Mutating a nanobody against a Shouchella DUF3168 domain-containing protein

The starting design is a 126-residue nanobody whose three binding loops, CDR1 to CDR3, rest on helices and adjoining loops of a DUF3168 domain-containing protein from Shouchella. All structures and binding outcomes here are computed, not measured. Residues are numbered sequentially along each chain, not by an antibody scheme.

Target: MEHIDIINAIIKLIYKRTGLFVVPSGTVGDKPDYPYVSYTITSPYLAVHRGVEHEGMFSEQWECVVSLLFHVKNDALEAMGLSKAIAQYFKTQPAQQFLREHGIVWVSNDGFGNRDTFLTVSMERRHGFDVKLRTYETIQHTTASDFETIENIET

Starting nanobody: EVQLQASGGGLVQAGGSLRLSCAASGRTFRLFNDAWFRQAPGKEREFVTAILYGAGITSYTDSVKGRFTISRDNAKNTVYLEMNSLKPEDTAVYYCATVFIGDGDDPSDPSEFQYWGQGTQVTVSS

Predicted structure:
């Protein structure tokens, strides 16, 4: 499971529910018109446990934290309401079923709050939260016996 | 409570135009997906078009693409349906509907909508 696959699943969930575009945080130039969503991967790899080694396969569950920021023009209550609605949606059975079909488990939502900044000269209002997601990964690797087998291959 | 008032229907000749309006009241935020459905006599209610909360995100049933345009004025809390090149097959009662973005999933499915207007009659004569 690559981080882009996790982000694409979040994009699809938000777009299907709201029609909102989701862009990387700090995008310059061609940002969408308000309202829109931005993301940052704030914790890209949190190991759940050591993982499991079996017959040339390493498997582990890992988590990442994605910070979602909701950008709205002029209306702080709209920004807050949007953030809350999406956070609640991720907890619903349809959203969690979609995530599981993509190999993703929702863990928690945290860090709800106003995200306005003095650096914004427009009437932009920001609200957001962090979503923690869990997935698994299996890595196939070569054993020492595989290397010896390679040396015995005839041309 | 969210209430919807549809208006602007009437009798028009084939090839003519109408503009339907759906005024909403009792919603304090712009956190809704909006749609138009229609029901011809003896038929089931069918999807016409939807406009999602996100700006510029619209969908249309195939039979109305290029002829109908949905739009929304957030300041007036009103959704519009501009209907051009009207055909006798467009004759129906037109209903507007809305759903909170946290609750609905498929904007083309009438069971996904929480609030409905009473409808406005559109009659297209040949």

The nanobody's CDR1 lies along target L77 to L82, CDR2 covers the region around target T18 and G19, and CDR3 gathers around target R17 and A85. This design is the first running best.

Round 1 tries G102M in CDR3, where the glycine backbone hydrogen-bonds to target R17. Is this predicted to improve on the running best?

Result: No, it is a large step backward. No reliable pose emerges; the loop may need glycine's small size or flexibility here.

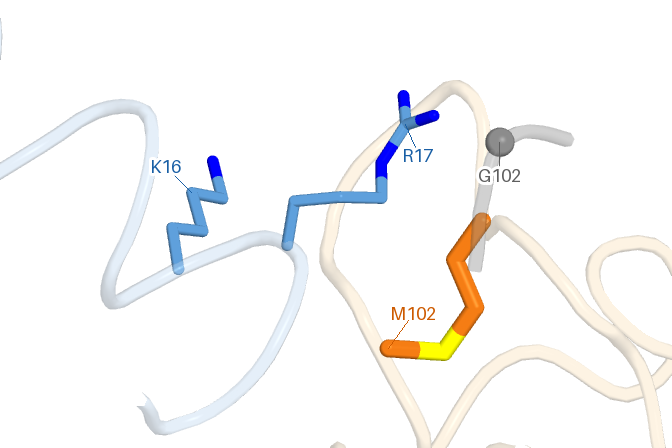
G102M overlaid on the earlier pose near target K16 and R17, with the old side chain gray, the new orange and target residues blue. Only one of the repeated predictions is pictured each time, with dashes for its possible hydrogen bonds; the description keeps to bonds found in a majority of the models.

Round 2 combines L31G and N33F in CDR1 with I101E in CDR3. L31 rests on target G81 and L82, and N33 hydrogen-bonds to the target R17 backbone. I101 contacts target T18 and A85 while its backbone bonds to R17. Which way does predicted binding move?

Result: Sharply downward, leaving the pose uncertain. Lost hydrophobic packing or a buried charge could be responsible, but the mutations cannot be separated.

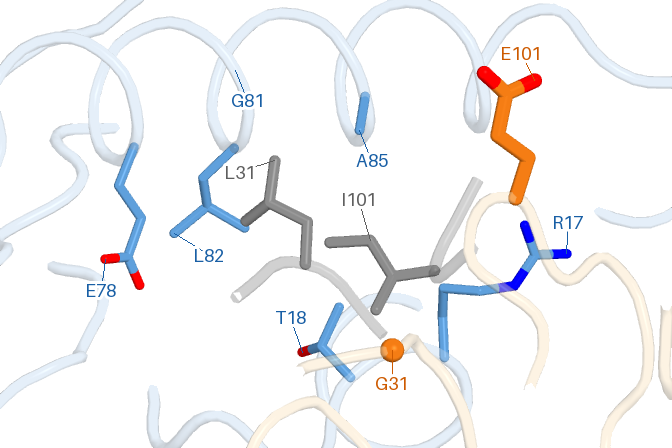
I101E and L31G overlaid on the earlier pose near target T18, G81, L82 and A85.

Round 3 tries D105N in CDR3, where aspartate forms salt bridges with target K16 and R17. Would you expect it to improve, impair or maintain binding?

Result: It likely maintains binding. N105 only grazes target R17 and P94, suggesting that those salt bridges contribute little.

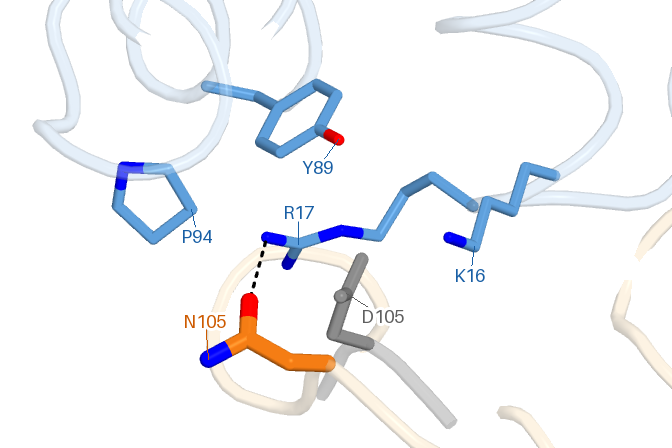
D105N near target K16, R17 and P94.

Round 4 pairs F29Y in CDR1 with G54R in CDR2. F29 leans on target L77, and G54 shares a backbone-to-backbone hydrogen bond with target T18. Is this variant predicted to be the better binder?

Result: No, it is predicted to be far worse and cannot be placed reliably. Arginine may disrupt the close backbone approach, though F29Y could contribute.

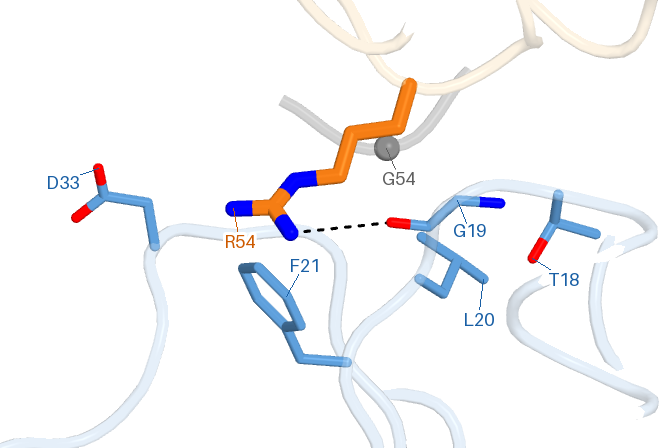
G54R near target T18, G19, L20 and F21.

Round 5 tries G54I alone, replacing the same glycine bonded to target T18. Is it expected to enhance binding?

Result: No, predicted binding falls steeply, with no dependable pose. There is probably too little room here for a bulky side chain.

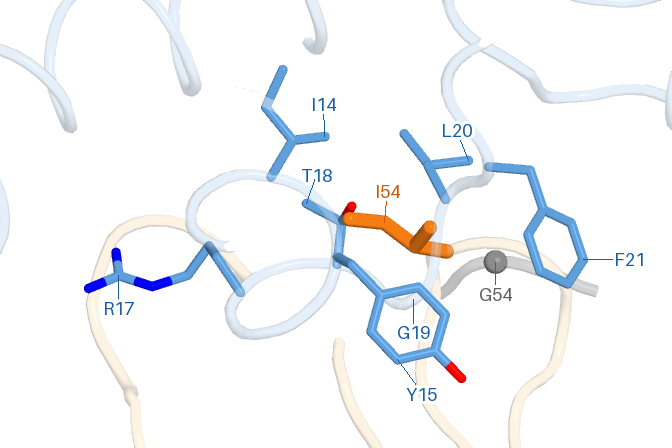
G54I overlaid on the earlier pose near target T18, G19 and L20.

Round 6 combines F29I and N33I with I57T in CDR2. F29 touches target L77, N33 bonds to the target R17 backbone, and I57 lies against target Y15, G19 and F21. True or false: the mutations weaken predicted binding?

Result: True, and greatly. The pose is unresolved, but losing the N33 hydrogen bond or the hydrophobic bulk of I57 is a plausible cause.

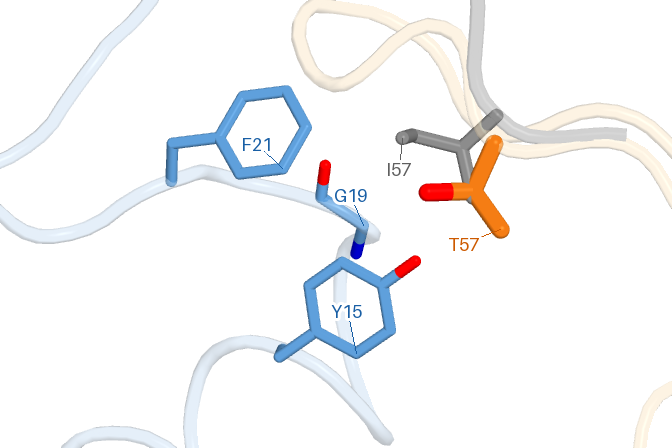
I57T overlaid on the earlier pose near target Y15, G19 and F21.

Round 7 makes R30E, I57N and D105E. R30 in CDR1 forms a salt bridge with target E78, I57 covers target Y15, G19 and F21, and D105 pairs with target K16 and R17. Is an improvement on the running best predicted?

Result: No, a major step backward, with no trustworthy pose. E30 may repel target E78, and polar N57 may suit the aromatic patch poorly.

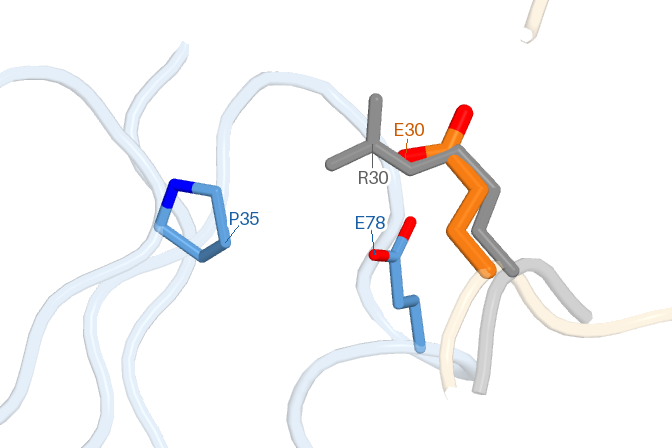
R30E overlaid on the earlier pose near target P35 and E78.

Round 8 pairs R30A with I101L, changing the arginine that meets target E78 and the isoleucine beside target R17, T18 and A85. In which direction does computed binding go?

Result: Far downward, and the new contacts are uncertain. Alanine cannot form the salt bridge, and leucine's different branching may fit badly; either could matter.

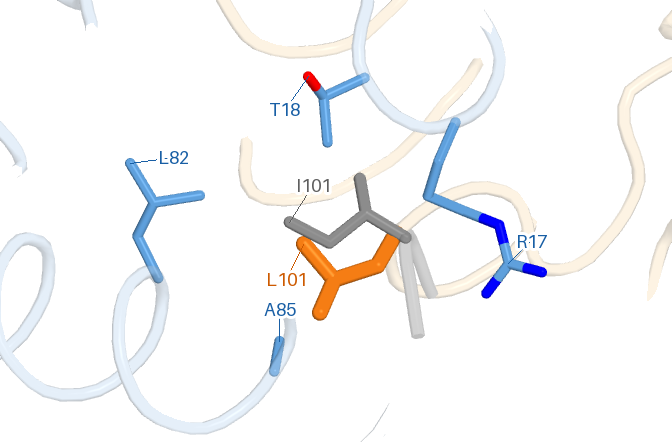
I101L overlaid on the earlier pose near target R17, T18 and A85.

Round 9 combines G56N in CDR2 with F100Y and D103S in CDR3. G56 has no lasting target contact, F100 rests on target A85, and D103 brushes target R17. Is binding likely to improve, decline or hold?

Result: It likely improves greatly, and this variant becomes the running best. Y100 keeps the A85 contact and hydrogen-bonds to target Q88 and, through its backbone, R17. The G102 and D105 backbones gain bonds to target Y89 and R17 respectively, while G104 loses its R17 bond and D105 its K16 salt bridge. Tyrosine's hydroxyl may anchor a better loop arrangement, although its effect is not isolated.

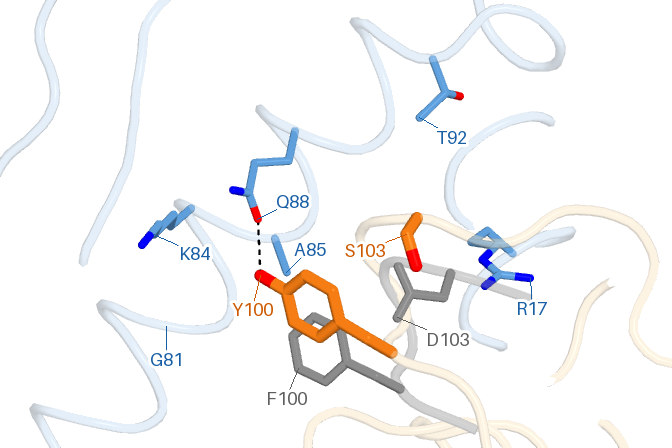
F100Y and D103S near target R17, A85, Q88 and T92.

Round 10 applies N33D, I57F and Y100F. N33 bonds to the target R17 backbone, I57 touches target Y15 and G19, and Y100 engages target R17, A85 and Q88. Is this predicted to be the better binder?

Result: No, it is predicted to be much worse. D33 merely skims target R17, F57 shifts onto target Y15 and K16, and F100 loses steady contact. The N56 and G104 backbones gain bonds, but G102 and D105 lose theirs and I101 leaves target T18. Disruption of the CDR3 network probably contributes.

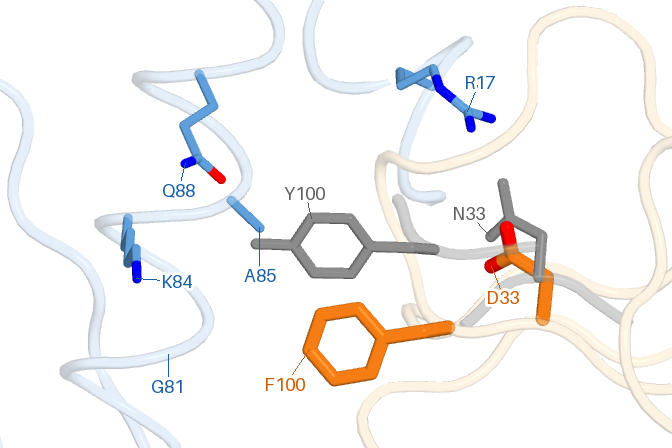
Y100F and N33D near target R17, A85 and Q88.

Round 11 tries F29R, replacing the ring that rests on target L77. Does it enhance modelled binding?

Result: No, predicted binding is essentially unaltered, and the mutation is not kept. R29 makes no persistent contact, so the L77 packing seems dispensable.

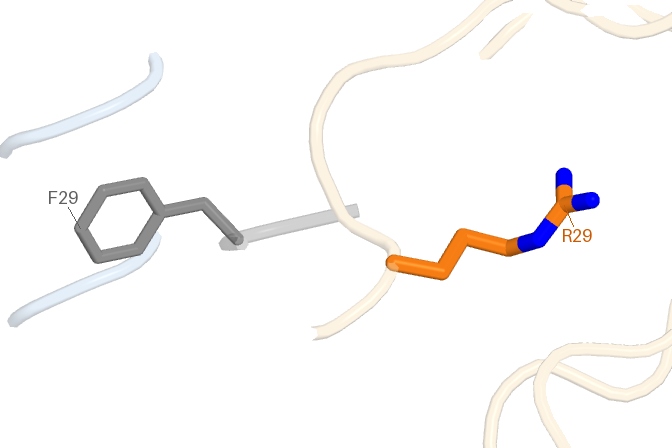
F29R, with the old binder overlaid on the new pose and no target residue near enough to draw.

Round 12 pairs F29N with D109T in CDR3. F29 touches target L77, while D109 has no steady partner on the target. True or false: the nanobody is predicted to become a weaker binder?

Result: False, it is predicted to bind more strongly and becomes the running best. Neither new residue holds a target contact, so the contacts do not explain the gain.

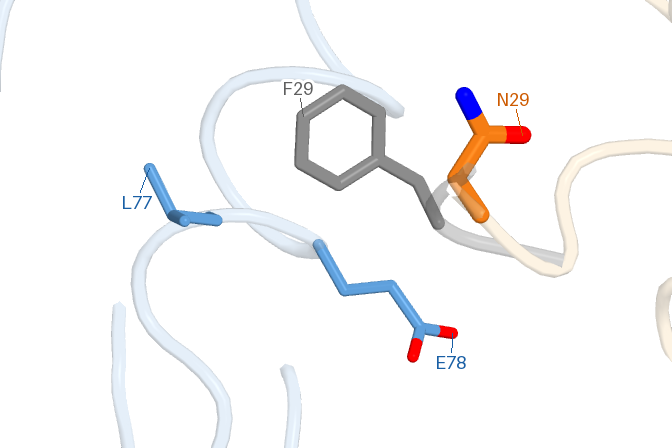
F29N near target L77 and E78.

Round 13 combines Y53K in CDR2 with G104T in CDR3. Y53 nestles among target L20, P35, E78 and L82 and hydrogen-bonds to E78; G104 grazes target R17 and Y89. Is this predicted to improve on the running best?

Result: No, it is a large setback, without a reliable pose. Lysine probably cannot replace the ring in this largely hydrophobic site, and threonine may crowd CDR3.

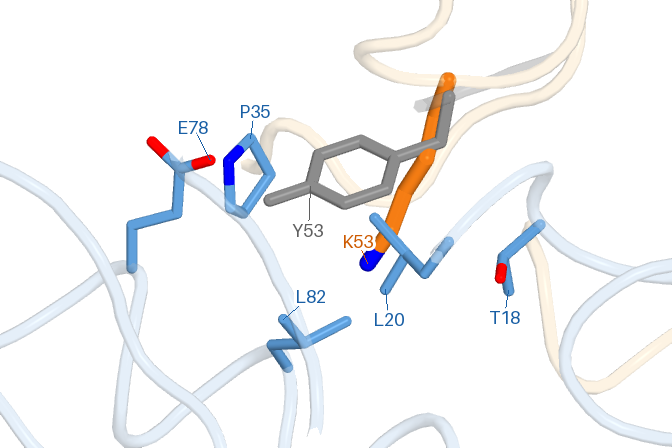
Y53K overlaid on the earlier pose near target L20, P35, E78 and L82.

Round 14 tries F113I at a CDR3 position with no stable target contact. Where does predicted binding move?

Result: Upward, so F113I joins the running best. I113 also lacks a steady contact, but nanobody N56 now settles against target G19, suggesting an indirect effect on loop positioning.

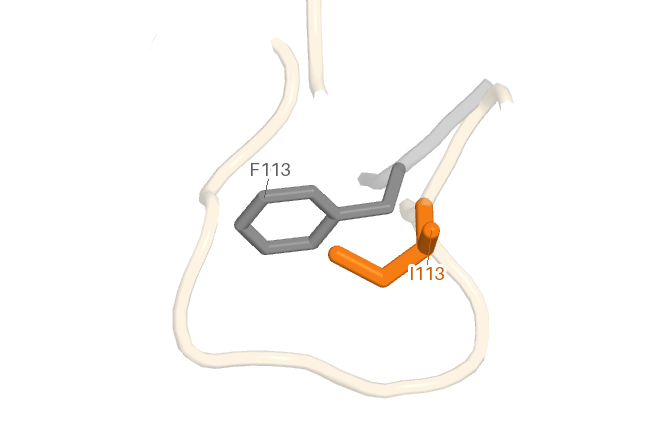
F113I, with no target residue near enough to draw.

Round 15 pairs L31Y with S103T. L31 sits against target G81 and L82, and S103 lightly touches target R17 and T92. Would you expect improved, impaired or maintained binding?

Result: Binding is likely impaired. Y31 keeps those contacts, adds target E78 and hydrogen-bonds to the L77 and E78 backbones, while T103 still only brushes its neighbors. However, nanobody Y53 loses its packing against E78, so the larger ring may gain contacts at a neighbor's expense.

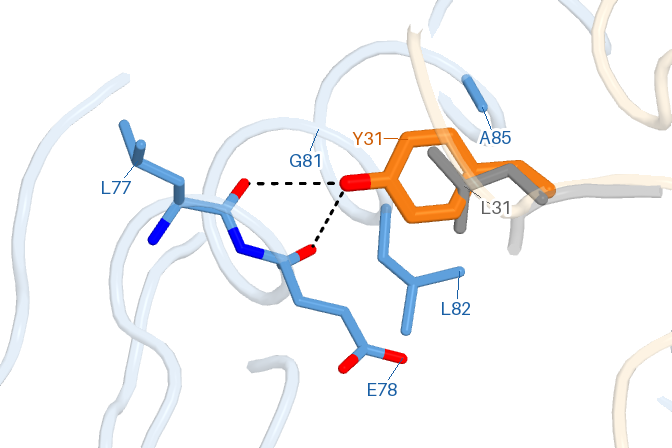
L31Y near target L77, E78, G81 and L82.

Round 16 tries L52F in CDR2, where leucine lies against target T18 and G19. Is this variant predicted to bind better?

Result: No, it is predicted to be comparable, and leucine stays. F52 rests on target R17 and T18, apparently trading one contact for another of similar value.

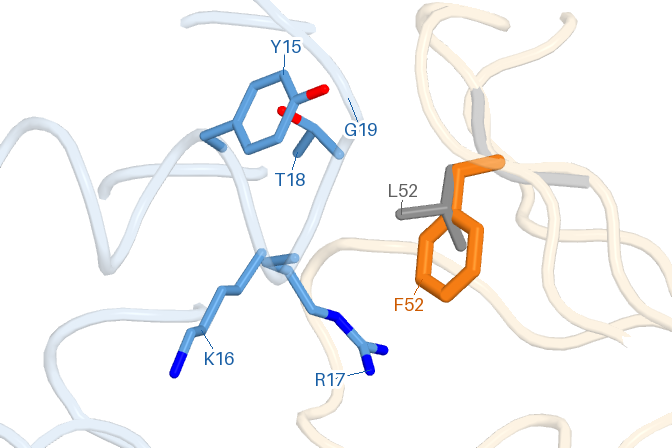
L52F near target R17, T18 and G19.

Round 17 combines I101F and G104M. I101 contacts target T18 and A85 and bonds through its backbone to R17; G104 skims target R17, Y89, T92 and P94. Does the pair enhance computed binding?

Result: No, predicted binding drops severely, and no clear pose is found. One or both larger side chains may overfill the space between CDR3 and the target.

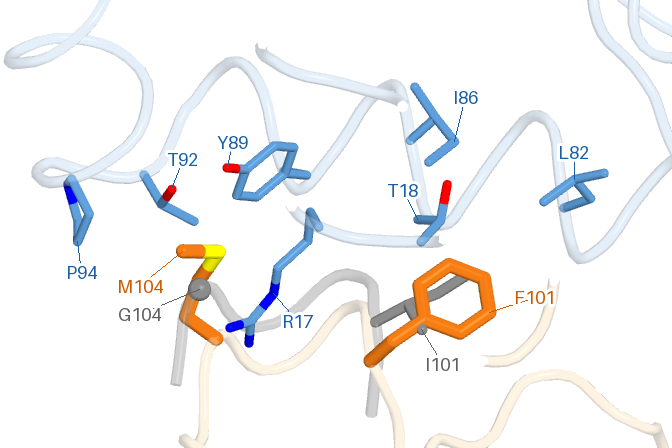
I101F and G104M overlaid on the earlier pose near target R17, T18, Y89 and P94.

The best design overall comes from round 14 and carries F29N, G56N, F100Y, D103S, D109T and F113I. It has a confidently modelled interface and is predicted to bind far better than the start.

Final nanobody: EVQLQASGGGLVQAGGSLRLSCAASGRTNRLFNDAWFRQAPGKEREFVTAILYGANITSYTDSVKGRFTISRDNAKNTVYLEMNSLKPEDTAVYYCATVYIGSGDDPSTPSEIQYWGQGTQVTVSS

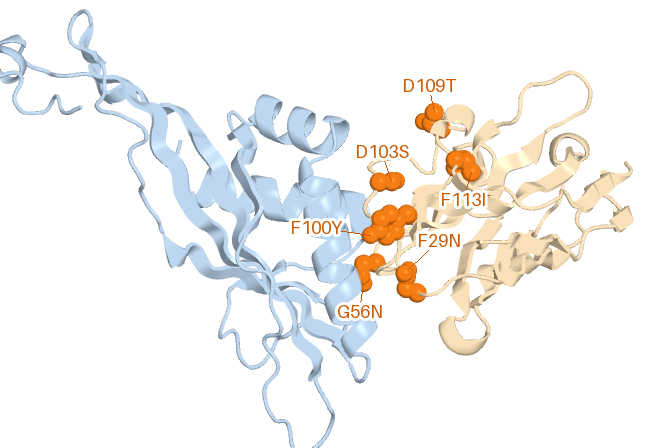
The final complex, with the target pale blue, the nanobody pale orange and side chains that differ from the start as orange spheres.

Against this target, the predictions favor a CDR3 whose backbone hydrogen-bonds to target R17 and Y89. That arrangement has tyrosine at nanobody position 100 reaching target Q88, isoleucine at 101 against target T18 and A85, and glycines at 102 and 104. In CDR2 they favor aromatic Y53, compact G54 and aliphatic I57, with N56 bonding to the target G19 backbone and either leucine or phenylalanine at 52. In CDR1 they favor positive R30 opposite target E78, modestly sized hydrophobic L31, and N33 bonding to the target R17 backbone. The ring at nanobody position 29 and the charge at 105 appear unnecessary.

The clearest thing to avoid is bulk at nanobody positions 54 and 102. Less certainly, because they were only tried alongside other mutations, the predictions also disfavor losing the positive charge at 30 or the ring at 53, placing polar residues at 57, reshaping 101 and enlarging 104.